Tuning a minibinder against a Rhizobium dehydrogenase

The target is a protein from Rhizobium annotated as a dehydrogenase, and the sequence used here may be just one domain of it.

Target sequence: MLLTAVSVLAACSVSTPSARAPINLPAIPVELQDCGEGVLLPDRKLNQLETETYWLRDRKTLKNCRNVHKTTIDFYEDLRTRLSSPD

The site combines a proline-rich loop with the face of a long helix, and offers hydrophobic patches bordered by charged residues. The binder is a 65-residue minibinder that lays two helices against it.

Starting binder: QLSKKKKIMLKFAKQIVQEVRKDPSVSSKTIKTVIKRTARFLKKAFYPYEDPDITEEELIRFLSQ

In silico complex, binder last:
Amino acid sequence: MLLTAVSVLAACSVSTPSARAPINLPAIPVELQDCGEGVLLPDRKLNQLETETYWLRDRKTLKNCRNVHKTTIDFYEDLRTRLSSPD
Amino acid sequence: QLSKKKKIMLKFAKQIVQEVRKDPSVSSKTIKTVIKRTARFLKKAFYPYEDPDITEEELIRFLSQ
């Protein structure tokens, strides 16, 4: 009875104290980080309609990109908080 | 292009859930919360580029598999 087979399973290695800190969240895909460079403008003077069209398109693209970026940051902060909390 | 971004985001979200599931110190309650928050993230991130008919519940089912 000197062989304590249960004690092998109870080795303190199960404590895994580092597991809480090093959960490796995957990197944010580049496709979510790139906002683009704006509409490629023709090499000529733009009329009023063209100017307004390109300006609105670029503003919408920028707004969408900023929204995704903020949403992603908020999501990662929320995850890190939840994963740091003992449950 | 939109379909490609959707696939990349779904794969990314699945990877997040997989990493959390791998960690034995994470409770099942916390895993369920992570899945729900990840589904909410996908819905917000898809909104300007995706069909608004995709529901958070559909995303939760996808991430739970």

All structures and binding outcomes here are computed predictions, not laboratory measurements. Each trial edits the best design so far, called the reference, and is compared with it.

The first trial combines F12A and D23Q, which the model says leave the interface about as strong as before. In the binder's first helix, F12 lies against target P26, I28, P29, L32 and Y76, whereas alanine reaches only P29. Loop residue 23 touches target I23 either way. Binder K5 gains a hydrogen bond to the backbone of target D34, which may offset the lost packing. The starting design remains the reference.

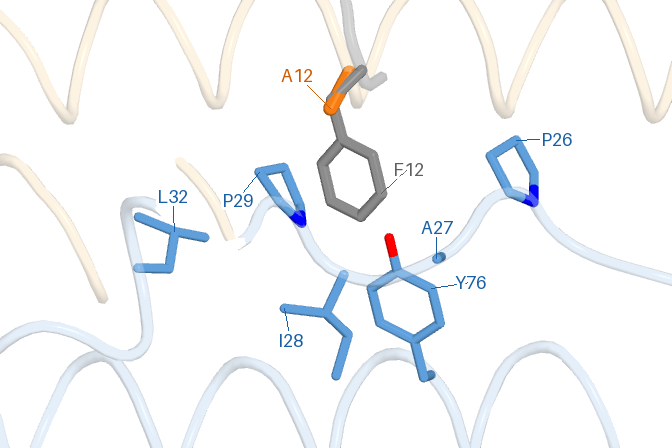
F12A beside target P26, I28, P29, L32 and Y76, with the old side chain gray, the new one orange and target residues blue. The close-ups each come from a single predicted structure, whose polar contacts are dashed; the text goes by what most predictions agree on, which may be fewer bonds.

With E19Y and T38A, predicted interaction with the target is essentially unaffected. Tyrosine rests on target N24, L25 and P26, a stretch that glutamate only grazes, while alanine in the second helix keeps threonine's contact with target F75. Binder F12 loses touch with target P26 and L32, so gains and losses may cancel. Neither edit is kept.

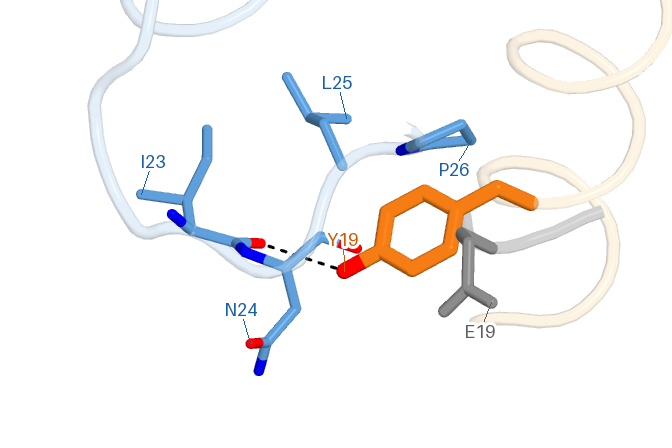
E19Y beside target I23, N24, L25 and P26.

P48F yields a binder predicted to be tighter. Proline, late in the second helix, touches only target N64, but phenylalanine extends across N64, N67 and V68. The broad ring probably helps by covering more of the target helix, and binder E50 also gains a salt bridge with target K60. This variant becomes the reference.

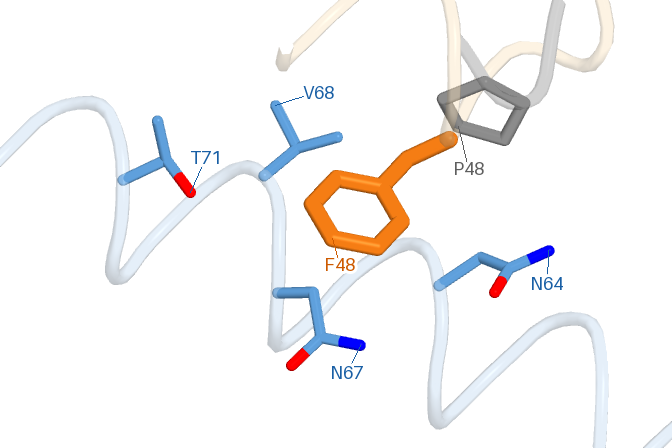
P48F beside target N64, N67, V68 and T71.

Next comes F12W, and predicted binding is enhanced. Tryptophan retains phenylalanine's contacts with target P26, I28, P29, T72 and Y76, adds A27 and F75, and hydrogen-bonds to the backbone of P26 and A27. Since alanine was tolerated here alongside D23Q, the benefit may owe more to this polar anchoring than to bulk alone. F12W joins P48F in the reference.

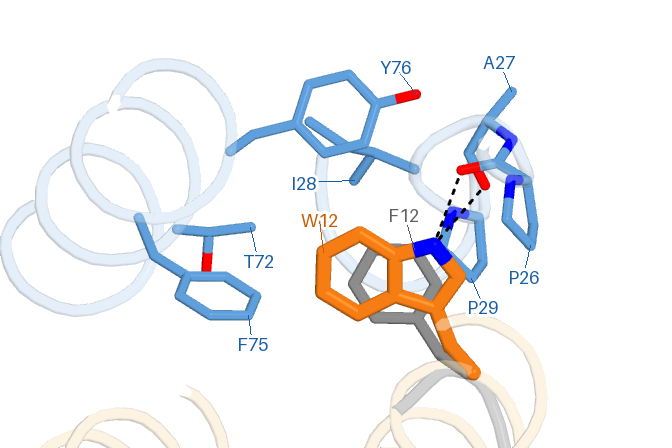
F12W beside target P26 to P29, T72, F75 and Y76.

The following trial evaluates S25G with F48N, which together hurt predicted binding. Glycine removes the hydrogen bond from binder loop residue S25 to target R20. Asparagine still touches target V68, but the packing on N67 and a backbone hydrogen bond to N64 are gone. Either edit could be responsible, and both are dropped.

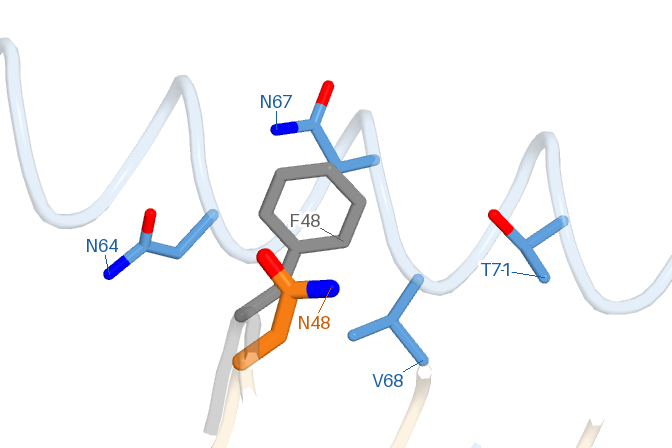
F48N beside target N64, N67, V68 and T71.

The T38I variant is predicted to engage the target less strongly than the reference. Both side chains touch target F75, yet binder W12 loses its hydrogen bond to target P26 and its packing on A27. As the smaller alanine was tolerated in a paired edit, isoleucine may crowd this spot and shift the tryptophan. Threonine stays.

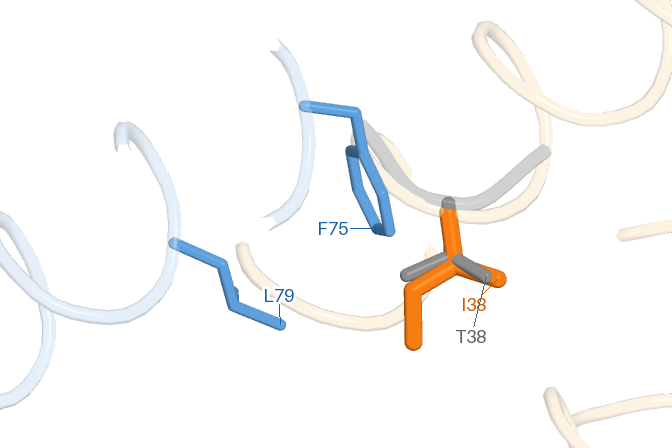
T38I beside target F75 and L79.

For K5Q with Q15W, the model reports an interface of much the same strength. Glutamine gives up lysine's hydrogen bond to the backbone of target D34, and tryptophan at 15 simply takes over the contact with target P26. That hydrogen bond may therefore be dispensable. The reference is unchanged.

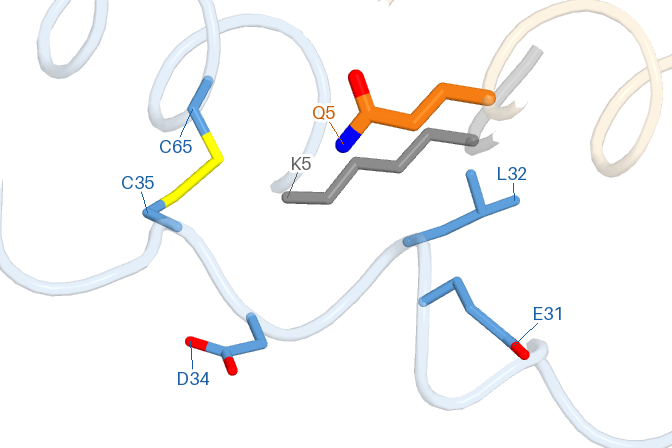
K5Q beside target E31, L32, D34 and C35.

Under I8M and E50I, interaction with the target is predicted to be disfavoured. In the first helix, I8 sits against target P29, E31 and L32, while the more flexible methionine only brushes P29 and E31. Isoleucine at loop position 50 makes no lasting contact, and cannot pair with target K60 as glutamate can. Binder W12 again loses its bond to target P26. The pair is discarded.

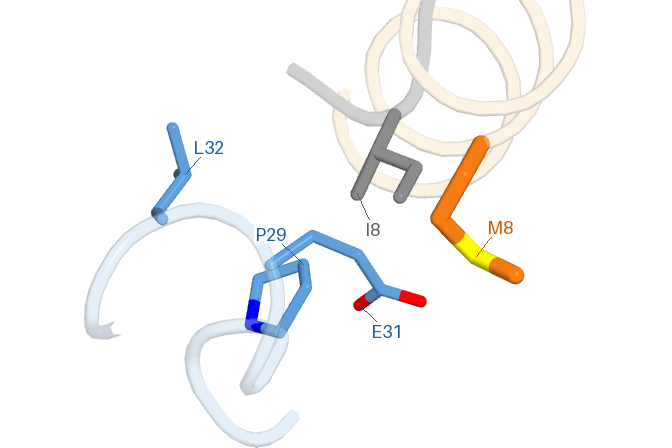
I8M beside target P29, E31 and L32.

Applying I8L and V34F gives a binder expected to be looser. Leucine touches the same target residues as isoleucine, and phenylalanine meets target L79 just as valine does. Apart from a lost touch between binder E19 and target P26, the contacts offer little explanation. Neither edit is carried forward.

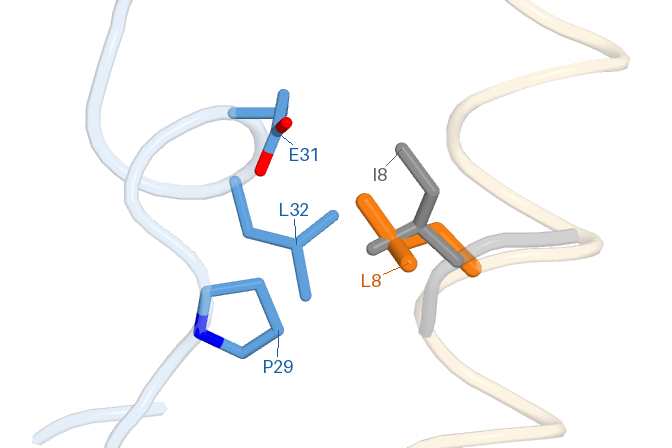
I8L beside target P29, E31 and L32.

Here Q15E and F48K are examined, and predicted binding is greatly diminished. Glutamate keeps the contact with target P26, but lysine hardly reaches the N64, N67 and V68 patch that phenylalanine occupies. The hydrogen bonds from binder K5 to target D34 and from binder W12 to target P26 also disappear. The result fits a preference for a ring at 48, although Q15E may share the blame. The reference stands.

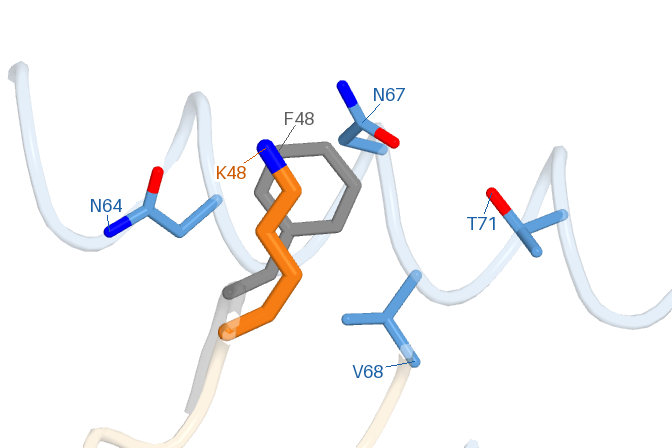
F48K beside target N64, N67, V68 and T71.

When T30E and R37Q are evaluated, they help predicted binding. In the second helix, T30 hydrogen-bonds to target D87. Glutamate forms a salt bridge with target R20, lies against P86 and D87 and bonds to the D87 backbone, despite that residue's like charge. Glutamine at 37 replaces an arginine held close to the positive target R82, hydrogen-bonding to it and touching F75. Better charge matching is the likely reason, though the edits cannot be credited separately. Both enter the reference.

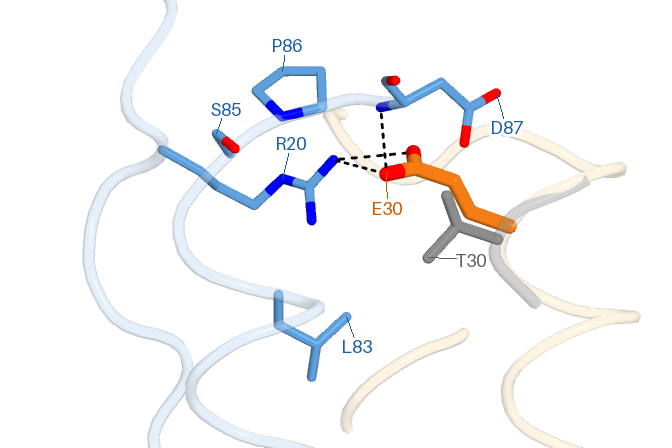
T30E beside target R20, L83, S85, P86 and D87.

In the prediction, the V34T variant engages the target about as strongly as the reference. Threonine trades valine's packing on target L79 for a hydrogen bond to R82, while binder Q37 picks up the L79 contact. The exchange appears even, and valine is retained.

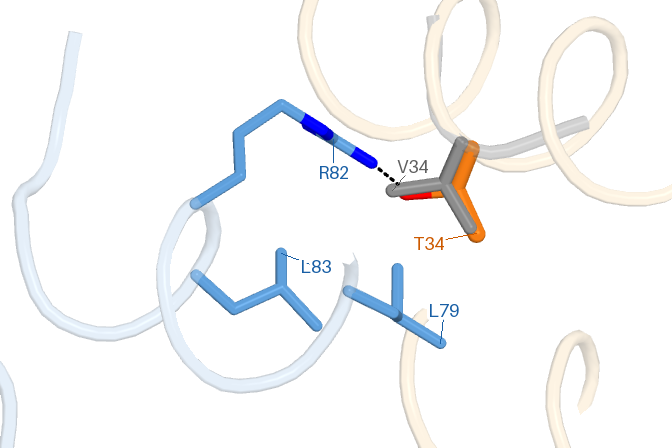
V34T beside target L79, R82 and L83.

The model says A45E weakens the interface. Alanine, in the second helix, scarcely meets target V68. Glutamate presses against it, and binder Y49 loses its own contact there. Putting a charge against a hydrophobic side chain, in place of an aromatic ring, is plausibly a poor trade. Alanine stays.

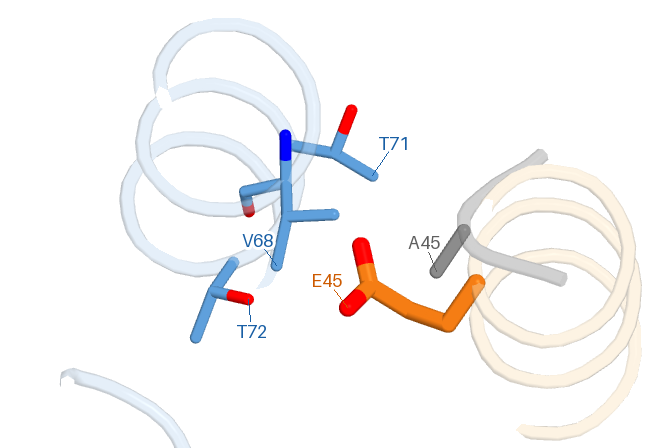
A45E beside target V68, T71 and T72.

Under F41Y, computed interaction with the target is about the same. The ring still covers target T71, T72 and F75, and the new hydroxyl allows a hydrogen bond to T72. Meanwhile, the salt bridge between binder E50 and target K60 lapses. Either ring seems to serve, and the reference keeps phenylalanine.

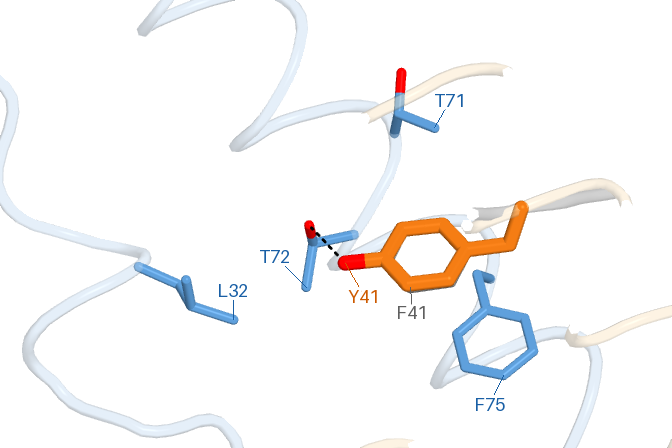
F41Y beside target L32, T71, T72 and F75.

I8Y yields a binder predicted to be comparable to the reference. Tyrosine holds on to target E31 and L32 but lets go of P29, and binder K5 gains a hydrogen bond to the backbone of target E31. There is apparently room for a ring here, but no advantage, so the edit is not adopted.

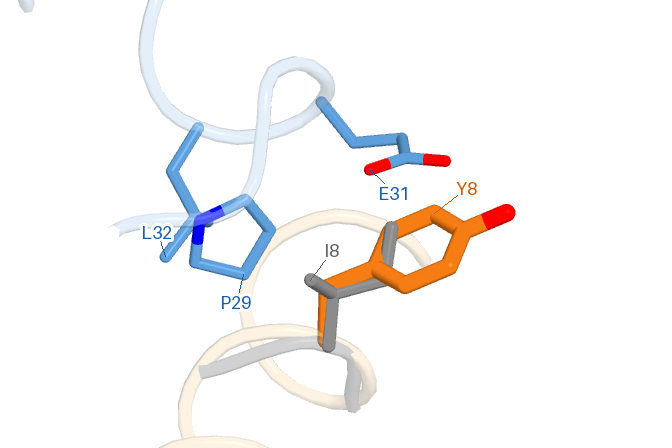
I8Y beside target P29, E31 and L32.

With E19T examined next, predicted binding is essentially unaffected. Like glutamate, threonine only skims the target loop around I23, N24 and P26. Binder Q15 settles on target P26, while binder E50 loses its salt bridge to target K60. Together with the tyrosine result, this suggests that position 19 is permissive. Glutamate remains.

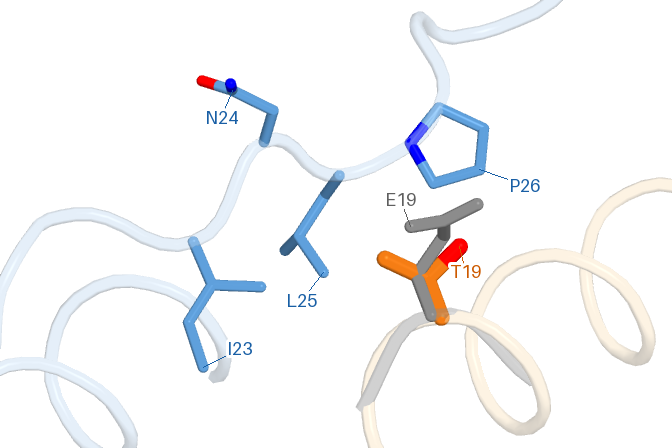
E19T beside target I23, N24 and P26.

Evaluated together, E30Q and T33E hurt predicted binding. Glutamine loses the salt bridge with target R20 and the hold on P86 and D87. Glutamate at 33 turns threonine's packing on target R82 into a salt bridge, which apparently does not compensate. This points to the value of E30 without isolating it, and both edits are dropped.

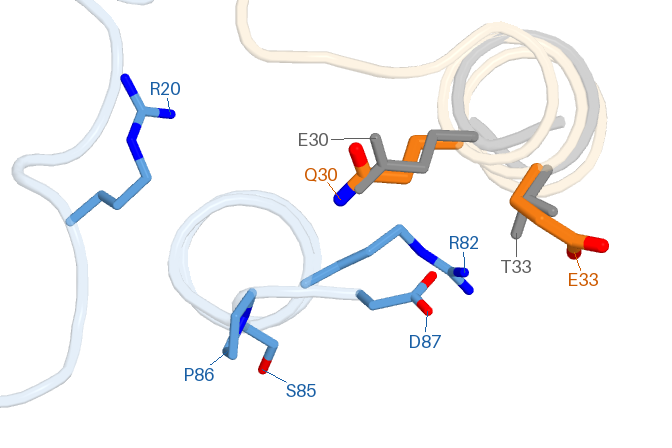
E30Q and T33E beside target R20, R82, S85, P86 and D87.

The best design overall carries F12W, T30E, R37Q and P48F. It is predicted to bind far better than the starting design, with a confidently modelled interface.

Final binder: QLSKKKKIMLKWAKQIVQEVRKDPSVSSKEIKTVIKQTARFLKKAFYFYEDPDITEEELIRFLSQ

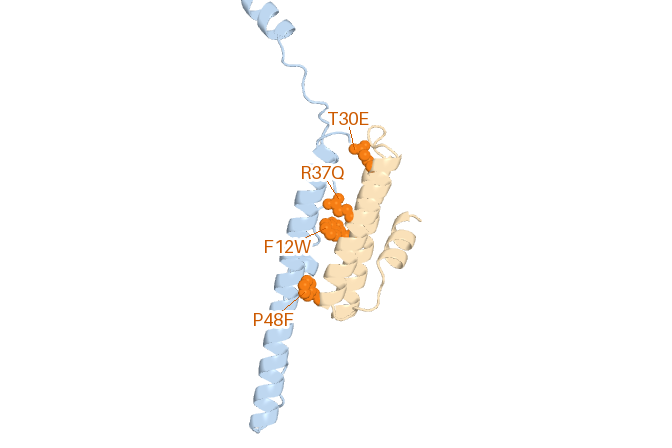
The final complex, with the target pale blue, the binder pale orange and side chains that differ from the start as orange spheres.

For this target, the predictions favour aromatic side chains spread along the site. Binder position 12 does best with tryptophan, which packs between the target's loop and helix and hydrogen-bonds to the loop backbone. Position 48 favours phenylalanine over target N64, N67 and V68, and position 41 accepts phenylalanine or tyrosine against target T71, T72 and F75. Near the target's arginines, the favoured pairing is glutamate at 30, facing R20, with neutral glutamine at 37, beside R82.

The predictions discourage isoleucine at binder position 38 and glutamate at 45. Paired edits also argue, less directly, against asparagine or lysine at 48 and against removing the charge at 30. Position 19 is forgiving, and 34 takes valine or threonine. An added contact is not enough in itself, as several variants gain one with no predicted improvement.